Editing a minibinder against a Cryobacterium HEPN domain protein

Our target is a SAV-6107-like HEPN domain-containing protein from Cryobacterium, or possibly one domain of it.

Here is its sequence: MNDHDSELITQANELADTARSLAHATRAIDRPYDSYLLLGCLTAIQRSLGQVYDQLANWHSTVIDGVEYNGEDGCGAGCAPGVARAELGLRDAAQFAGIVEDALLQAHNANGVVRWFDG

We start from this 88-residue minibinder: LIEELREGVERFRRFLESENHPLDEFQREVYKGDRLYRFLVILLRHTEKANKQAPSEESREAIEEYKKLIVEIEPLLKEGFGRLRRMQ

Predicted structure:
């Protein structure tokens, strides 16, 4: 029995909805200076997402057959390949998020030397 | 699973026996081999934890096979990254 829609899941859903809305909203930039502010926010978002992926990978590395999951997925020997594959994918996600963050930071820094109109 | 992992290591070995690959293709294959190595390491760790909690012949045999494959792939990765570095 799910004893709550956890605050964690609520936050994740809200993030997903906001990201989708932002994807629509960025089709046009009404105030050119907002491009600078947006890139700063996106850089910070990517940094935070990298941390989420790393922490989830670490959580997957701690789970134990018979405690958090049932190892009857067919791998044998009490090992669940799905857990190992998820950990691997999340460690990759964290690495790629760092690369994306660096690219956004470079764009943000370059954008910041431009004298944008604010209206 | 173990047979798929063995085949993956063998495919990587055969790929490295040739010198006639474009840089992009070679880079992709070296990274694929690296990903296989990282999967083996993570899988070994999980299997060792499971064997410690509930020892079994199956888990002990799996552990030995994963270790063997790790030993086999490590020099291949050293060669692959070394060649990749020289190509760039």
């Amino acid at each position: 029995m799910n004893d709550h829609d956890s605050e964690l899941i609520t936050q994740a859903n809200e993030l997903a909805d906001t990201a989708r809305s932002l994807a629509h909203a960025t089709r046009a930039i009404d105030r050119p200076y907002d491009s600078y502010l947006l890139l700063g926010c996106l850089t910070a978002i990517q940094r935070s997402l990298g941390q989420v992926y790393d922490q989830l990978a670490n959580w997957h590395s701690t789970v134990i057959d018979g405690v958090e999951y049932n190892g009857e997925d067919g791998c044998g020997a009490g090992c669940a390949p799905g857990v190992a594959r998820a950990e691997l994918g999340l460690r990759d996600a964290a690495q790629f998020a760092g690369i994306v963050e660096d690219a956004l930071l470079q764009a943000h820094n370059a954008n910041g030397v431009v004298r944008w109109f604010d209206g | 699973l173990i047979e798929e992992l063995r085949e993956g290591v063998e495919r990587f070995r055969r790929f490295l026996e040739s010198e006639n690959h474009p840089l992009d293709e070679f880079q992709r294959e070296v990274y694929k081999g690296d990903r296989l190595y990282r999967f083996l390491v993570i899988l070994l760790r999980h299997t060792e934890k499971a064997n410690k909690q509930a020892p079994s012949e199956e888990s002990r045999e799996a552990i030995e096979e994963y270790k063997k494959l790790i030993v086999e792939i490590e020099p291949l990765l050293k060669e692959g990254f070394g060649r990749l570095r020289r190509m760039q």

The site on the target is largely helical. Ala84 and Leu88 offer a nonpolar patch, bordered by the charged Arg85, Glu87, Arg91 and Asp92, while nearby loops carry Ile64 and Cys79. The binder meets this surface mostly with its second helix.

All the structures and binding effects that follow are computed rather than measured. We compare each candidate with the incumbent, the best design so far, and carry its edits forward only if it does better.

1. We begin with Leu43 to Arg, in the binder's second helix, where the leucine rests against target Cys79. Grafting this edit onto the incumbent greatly loosens its predicted grip. No reliable bound arrangement emerges, so we have no new contacts to inspect. Most likely a long, charged side chain is hard to accommodate in this nonpolar spot.

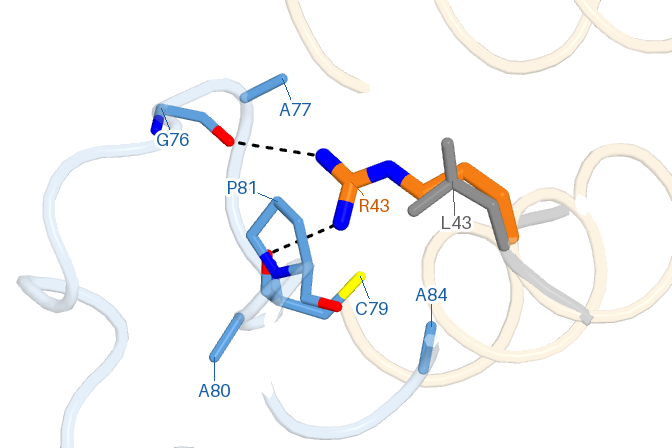
Leu43 to Arg near target Cys79, Pro81 and Ala84, with the old side chain gray, the new one orange and target residues blue. The close-ups each come from a single predicted structure, whose polar contacts are dashed; only those that persist from model to model count as bonds in the text.

2. Next is His46 to Gln, one turn along. The histidine touches target Ser61 and Ala84 and hydrogen-bonds to Glu87. Under this edit, predicted affinity goes down. Glutamine keeps the hydrogen bond and the Ala84 contact, and trades Ser61 for Cys79. Bonding to Glu87 is apparently not enough, and the side chain's shape may matter too.

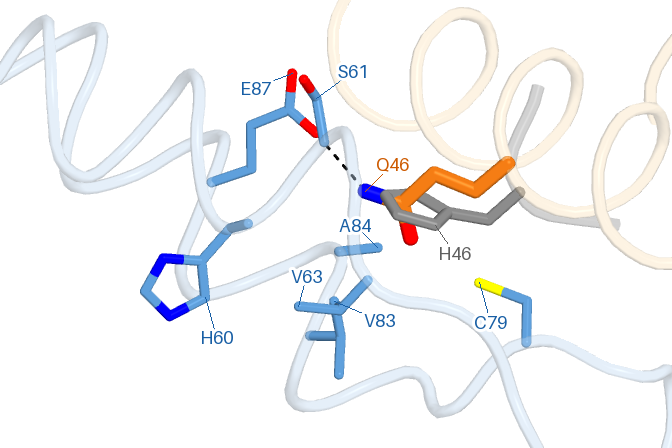
His46 to Gln among target Ser61, Cys79, Ala84 and Glu87.

3. Now take Lys49 to Arg. This second-helix lysine hydrogen-bonds to the target backbone at Ser61 and Val63. Relative to the incumbent, computed affinity is about maintained, so we keep lysine. Arginine retains only the Ser61 bond. Elsewhere, binder Leu1 picks up target Cys75 and binder Gln53 leaves target Ile64, and these shifts may roughly cancel.

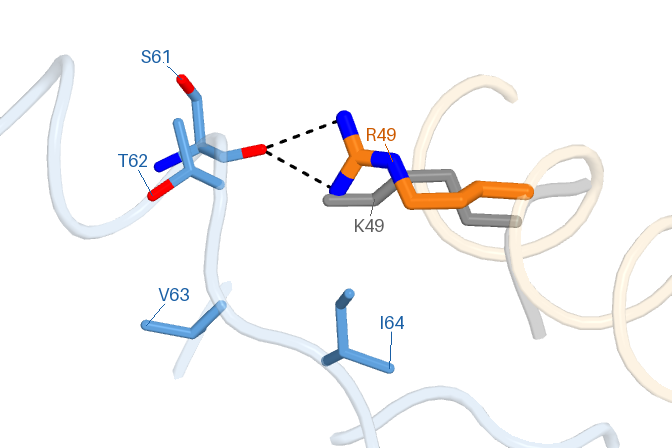
Lys49 to Arg beside target Ser61 and Val63.

4. Consider Ile42 to His, where the second helix lies against target Ala84, Glu87 and Leu88. Edited this way, the binder is expected to bind far less strongly, and it can no longer be placed on the target with confidence. A flat, polar ring is probably a poor substitute for branched hydrocarbon on this patch.

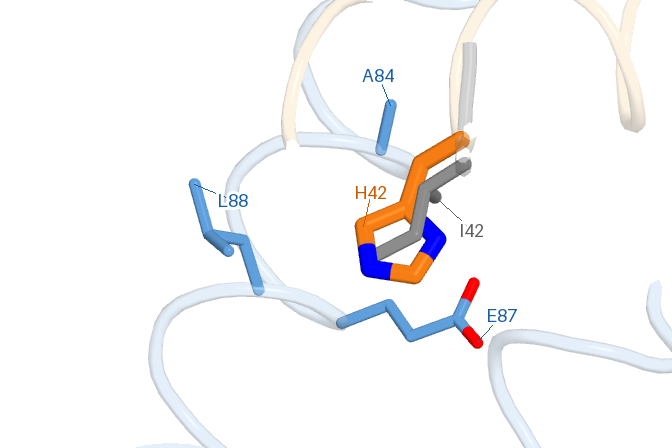
Ile42 to His facing target Ala84, Glu87 and Leu88.

5. On the same helix we try Arg45 to Leu. The arginine forms a salt bridge with target Glu87, but also sits near the like charge of target Arg91. The edit loosens the incumbent's modelled grip. Leucine finds no lasting contact, while binder Gln53 shifts from target Ile64 to the backbone of Asp65. The salt bridge seems to be worth more than any relief from repulsion.

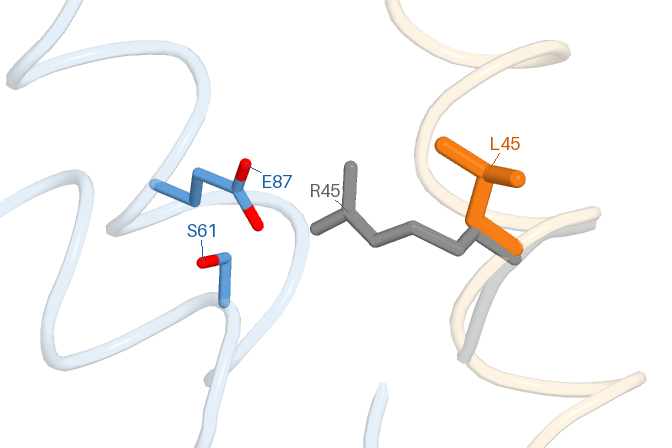
Arg45 to Leu with target Ser61 and Glu87.

6. We move to the third helix for Glu58 to Leu, where the glutamate touches target Ala77. Predicted affinity holds roughly steady, and the incumbent stays. Leucine meets target Gly76 instead, and binder His46 loses target Ala84. Extra nonpolar surface appears to buy little beside this loop.

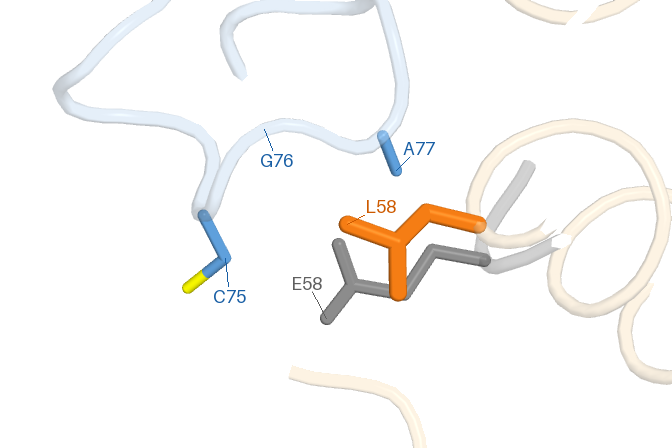
Glu58 to Leu beside target Cys75, Gly76 and Ala77.

7. Back on the second helix, we have Gln53 to His. The glutamine leans on Ile64 in a target loop. Following the edit, computed affinity increases, and this candidate becomes the incumbent. Histidine reaches both Ile64 and Val67, although binder Ser59 loses target Ala77. Its ring plausibly gives the two nonpolar side chains a broader face to rest on.

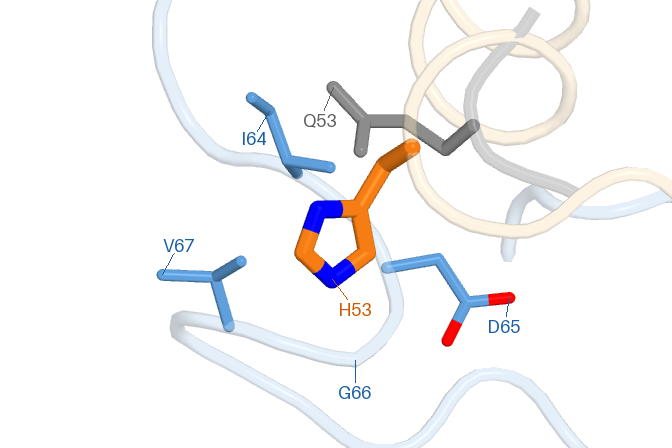
Gln53 to His at the target loop from Ile64 to Val67.

8. This candidate pairs Phe39 to Trp with His53 to Ile, both in the second helix. The phenylalanine covers target Ala84, Arg85 and Leu88, and the histidine covers Ile64 and Val67. With both edits, the binder is predicted to bind much less strongly. There is no trustworthy complex to examine. Tryptophan may be too bulky for its place, but we cannot separate its effect from the isoleucine's.

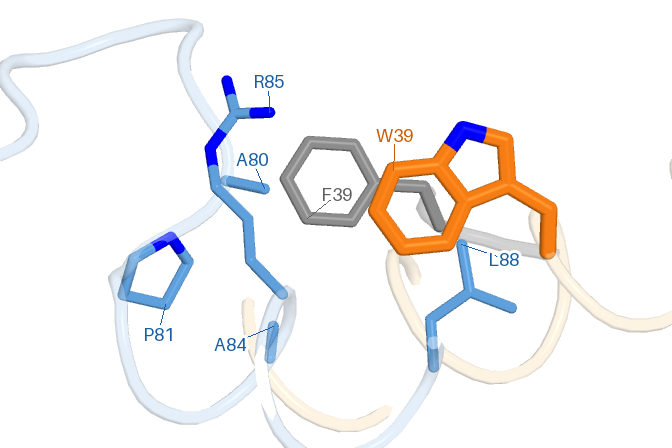
Phe39 to Trp facing target Ala84, Arg85 and Leu88.

9. Here we combine His46 to Asn with Ala62 to Ile. In the incumbent, His46 touches target Ser61 and Cys79 and hydrogen-bonds to Glu87, while Ala62, on the third helix, touches target Ala77. Grafting the pair on improves the predicted grip, so both carry forward. Asn46 only grazes target Val83 and Ala84, and Ile62 just brushes Cys75 and Cys79. Binder Arg45 gains target Ser61, and binder Glu58 loses target Gly76. These contacts don't readily explain the gain, and neither edit can claim it alone.

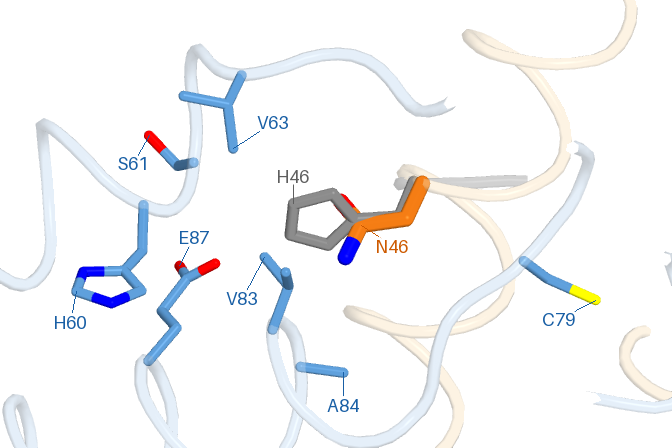
His46 to Asn among target Ser61, Val83, Ala84 and Glu87.

10. Next comes Thr47 to Val, a second-helix position in faint contact with target Gly78. Under this edit, modelled affinity stays about level, and threonine remains. Valine sits more fully against Gly78, and binder Lys49 gains a hydrogen bond to the backbone of target Val63. The two side chains are similar in shape, which may be why the added contacts make so little difference.

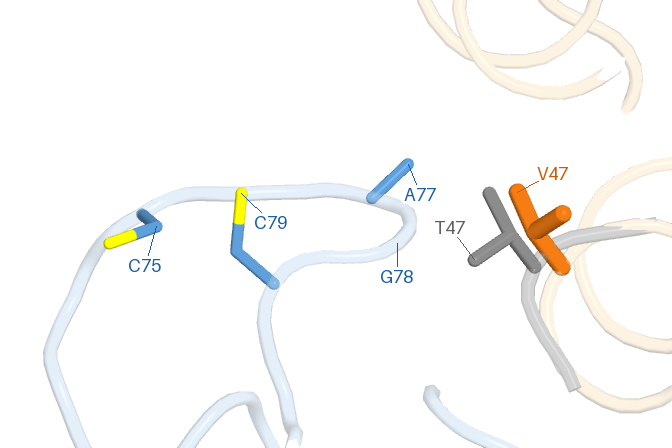
Thr47 to Val near target Gly78 and Cys79.

11. One turn further is Ala50 to Lys, where the alanine lies against target Gly78. With the incumbent as reference, predicted affinity increases, and we adopt the edit. Lysine now lies along target Asp65 and forms a salt bridge with it. The likely reason is that its length and positive charge engage an acid that alanine cannot reach.

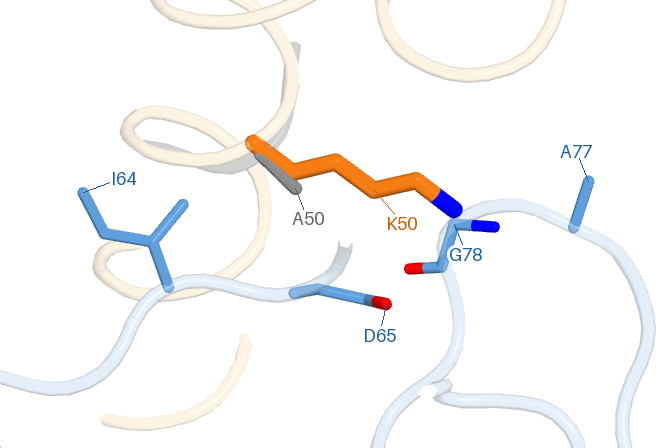
Ala50 to Lys with target Asp65 and Gly78.

12. Now we try Lys50 to His together with His53 to Phe. The lysine pairs with target Asp65, and the histidine rests on Ile64 and Val67. So edited, the binder is expected to bind less strongly. His50 touches target Asp65 and Gly78 and hydrogen-bonds to the Asp65 backbone, while Phe53 spans Ile64, Gly66 and Val67. Losing the salt bridge may outweigh these additions, though either edit could be responsible.

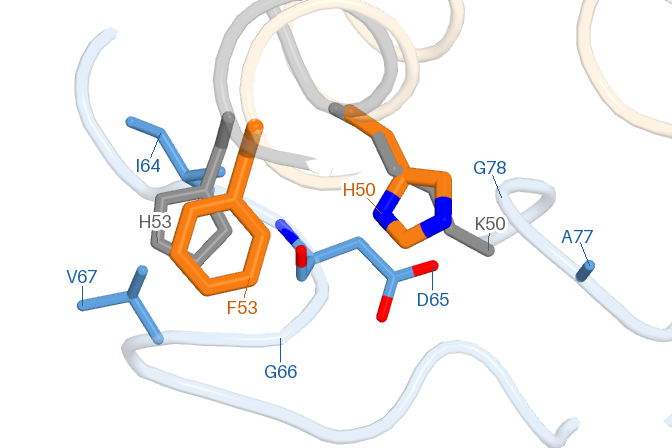
Lys50 to His and His53 to Phe beside target Ile64, Asp65, Val67 and Gly78.

13. We return to the third helix for Glu58 to Asp. The glutamate by now has no persistent partner on the target. This edit leaves the incumbent's computed grip essentially unchanged, and is not kept. Aspartate finds no partner either, which suggests, as leucine did, that this position contributes little.

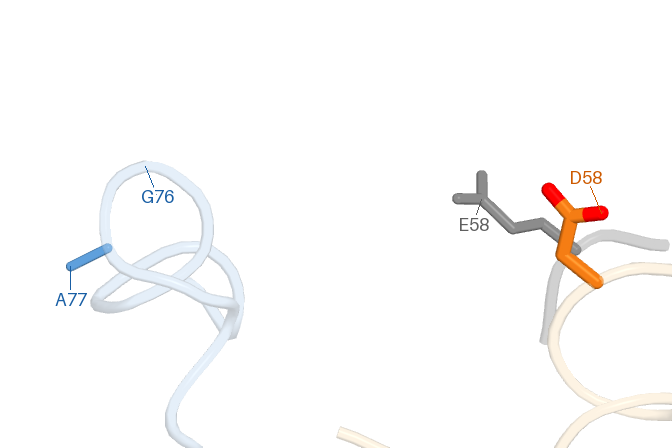
Glu58 to Asp near target Gly76 and Ala77.

14. Take Ile42 to Asn, with the isoleucine still seated on target Ala84, Glu87 and Leu88. Predicted affinity goes down sharply. Asparagine touches Ala84 and hydrogen-bonds to its backbone, but gives up the other two residues. Binder Phe39 also loses target Leu88, and binder Arg45 is no longer near target Arg91. Taken with the histidine result, this suggests a need for nonpolar packing that a hydrogen bond cannot meet.

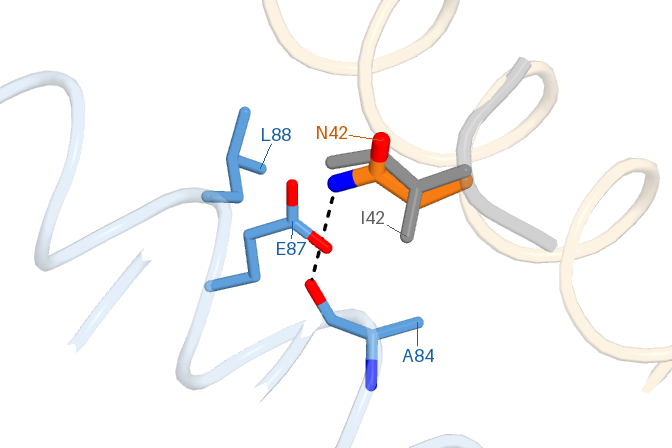
Ile42 to Asn facing target Ala84, Glu87 and Leu88.

15. Our next edit is Ser59 to Gln, at a third-helix serine with no stable target contact. Following the edit, modelled affinity decreases. Glutamine makes no stable contact either, but binder His53 loses target Ile64 and Val67, while binder Asn46 gains target Cys79. The cost may therefore be indirect, through a disturbed hold on the Ile64 loop.

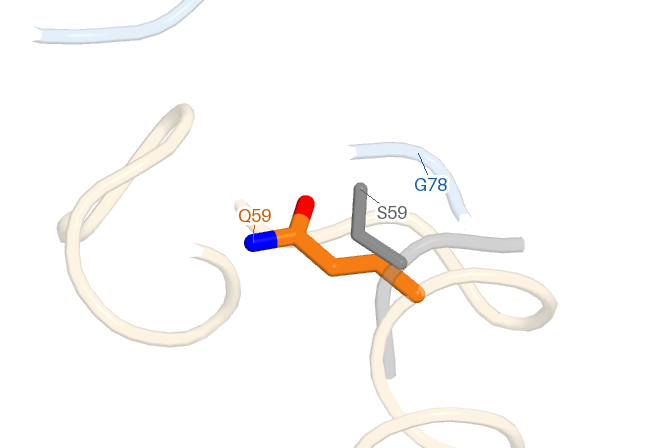
Ser59 to Gln with target Gly78.

16. Consider His53 to Leu, where the ring meets target Ile64 and Val67. With this edit, the binder is predicted to bind less strongly. Leucine only skims those two residues. Since histidine also outdoes glutamine, its particular fit seems to count for more than simply being polar or nonpolar.

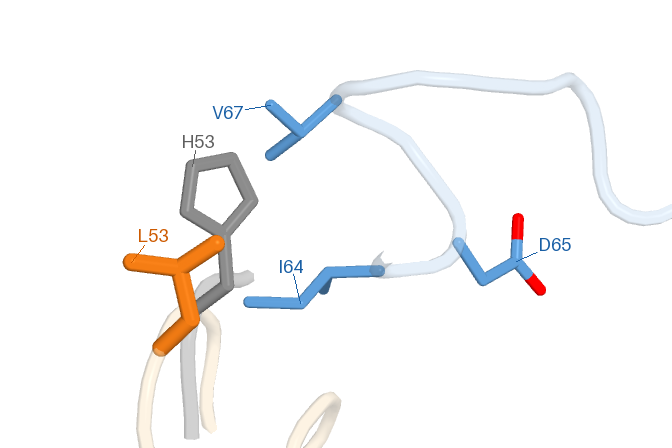
His53 to Leu beside target Ile64, Asp65 and Val67.

17. Earlier in the second helix, we try Arg38 to Phe. The arginine lies against target Leu88 and forms a salt bridge with Asp92. Grafting this edit onto the incumbent loosens its predicted grip. Phenylalanine hardly reaches Leu88, and binder Arg35 shifts its packing from target Leu88 to Asp92. Arginine probably suits this border because it offers both a hydrocarbon stem and a charged tip.

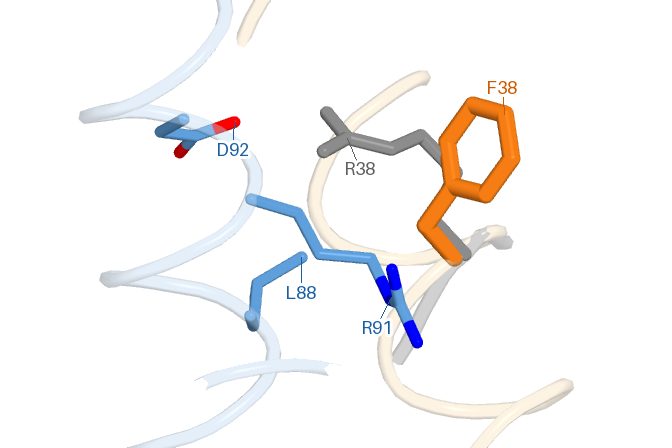
Arg38 to Phe near target Leu88, Arg91 and Asp92.

18. Next door is Phe39 to Gln, where the ring covers target Ala84, Arg85 and Leu88. Under this edit, computed affinity goes down steeply. Glutamine keeps only the Leu88 contact. A flexible, polar side chain presumably cannot replace the broad nonpolar face that phenylalanine lays on the target helix.

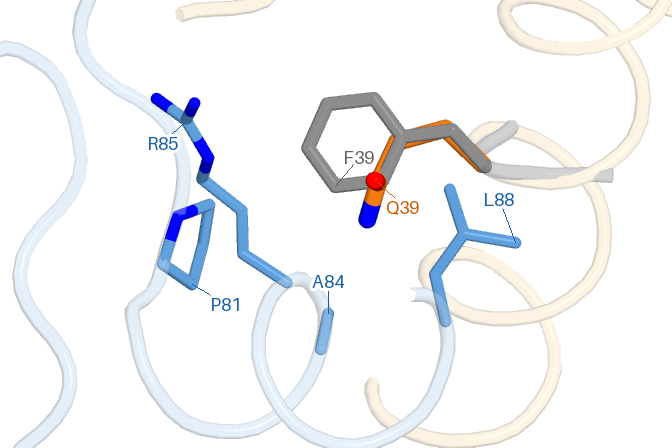
Phe39 to Gln facing target Pro81, Ala84, Arg85 and Leu88.

The best design overall is candidate 11, which carries Gln53 to His, His46 to Asn, Ala62 to Ile and Ala50 to Lys. It is predicted to bind far more strongly than the starting design, and its interface is modelled with confidence.

Here is its sequence: LIEELREGVERFRRFLESENHPLDEFQREVYKGDRLYRFLVILLRNTEKKNKHAPSEESREIIEEYKKLIVEIEPLLKEGFGRLRRMQ

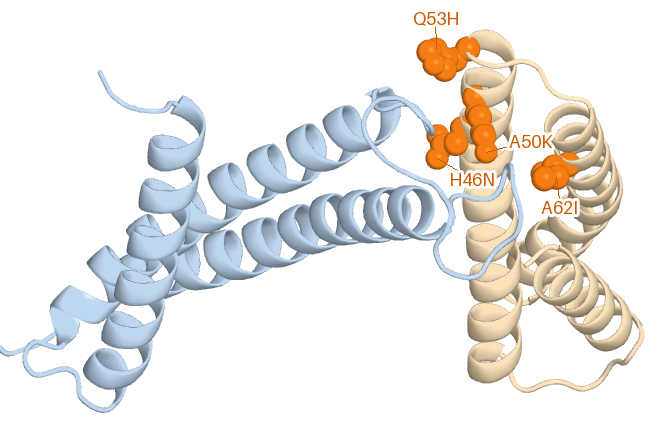
The whole final complex, with the target pale blue, the binder pale orange and the side chains that differ from the start as orange spheres.

So what does this target want from a binder? The predictions favor a helix with a nonpolar center: Phe39 and Ile42 over target Ala84 and Leu88, with Leu43 alongside on Ala84. Around that center they favor long, positive side chains, with Arg38 pairing with target Asp92, Arg45 with Glu87, and Lys50 with Asp65. Binder Arg35 also pairs with Asp92, though no edit tests it, and position 49 reaches the target backbone with either lysine or arginine. Against target Ile64 and Val67, histidine is the best option tried at binder position 53. Asn46 and Ile62 are supported only as a pair.

Above all, the predictions argue against polar or charged side chains at binder positions 39, 42 and 43. They also disfavor trading salt bridges for nonpolar residues, leucine at 53 and glutamine at 59. Tryptophan at 39 remains suspect, though it is never tried alone, and the edits at 47 and 58 offer no clear predicted gain.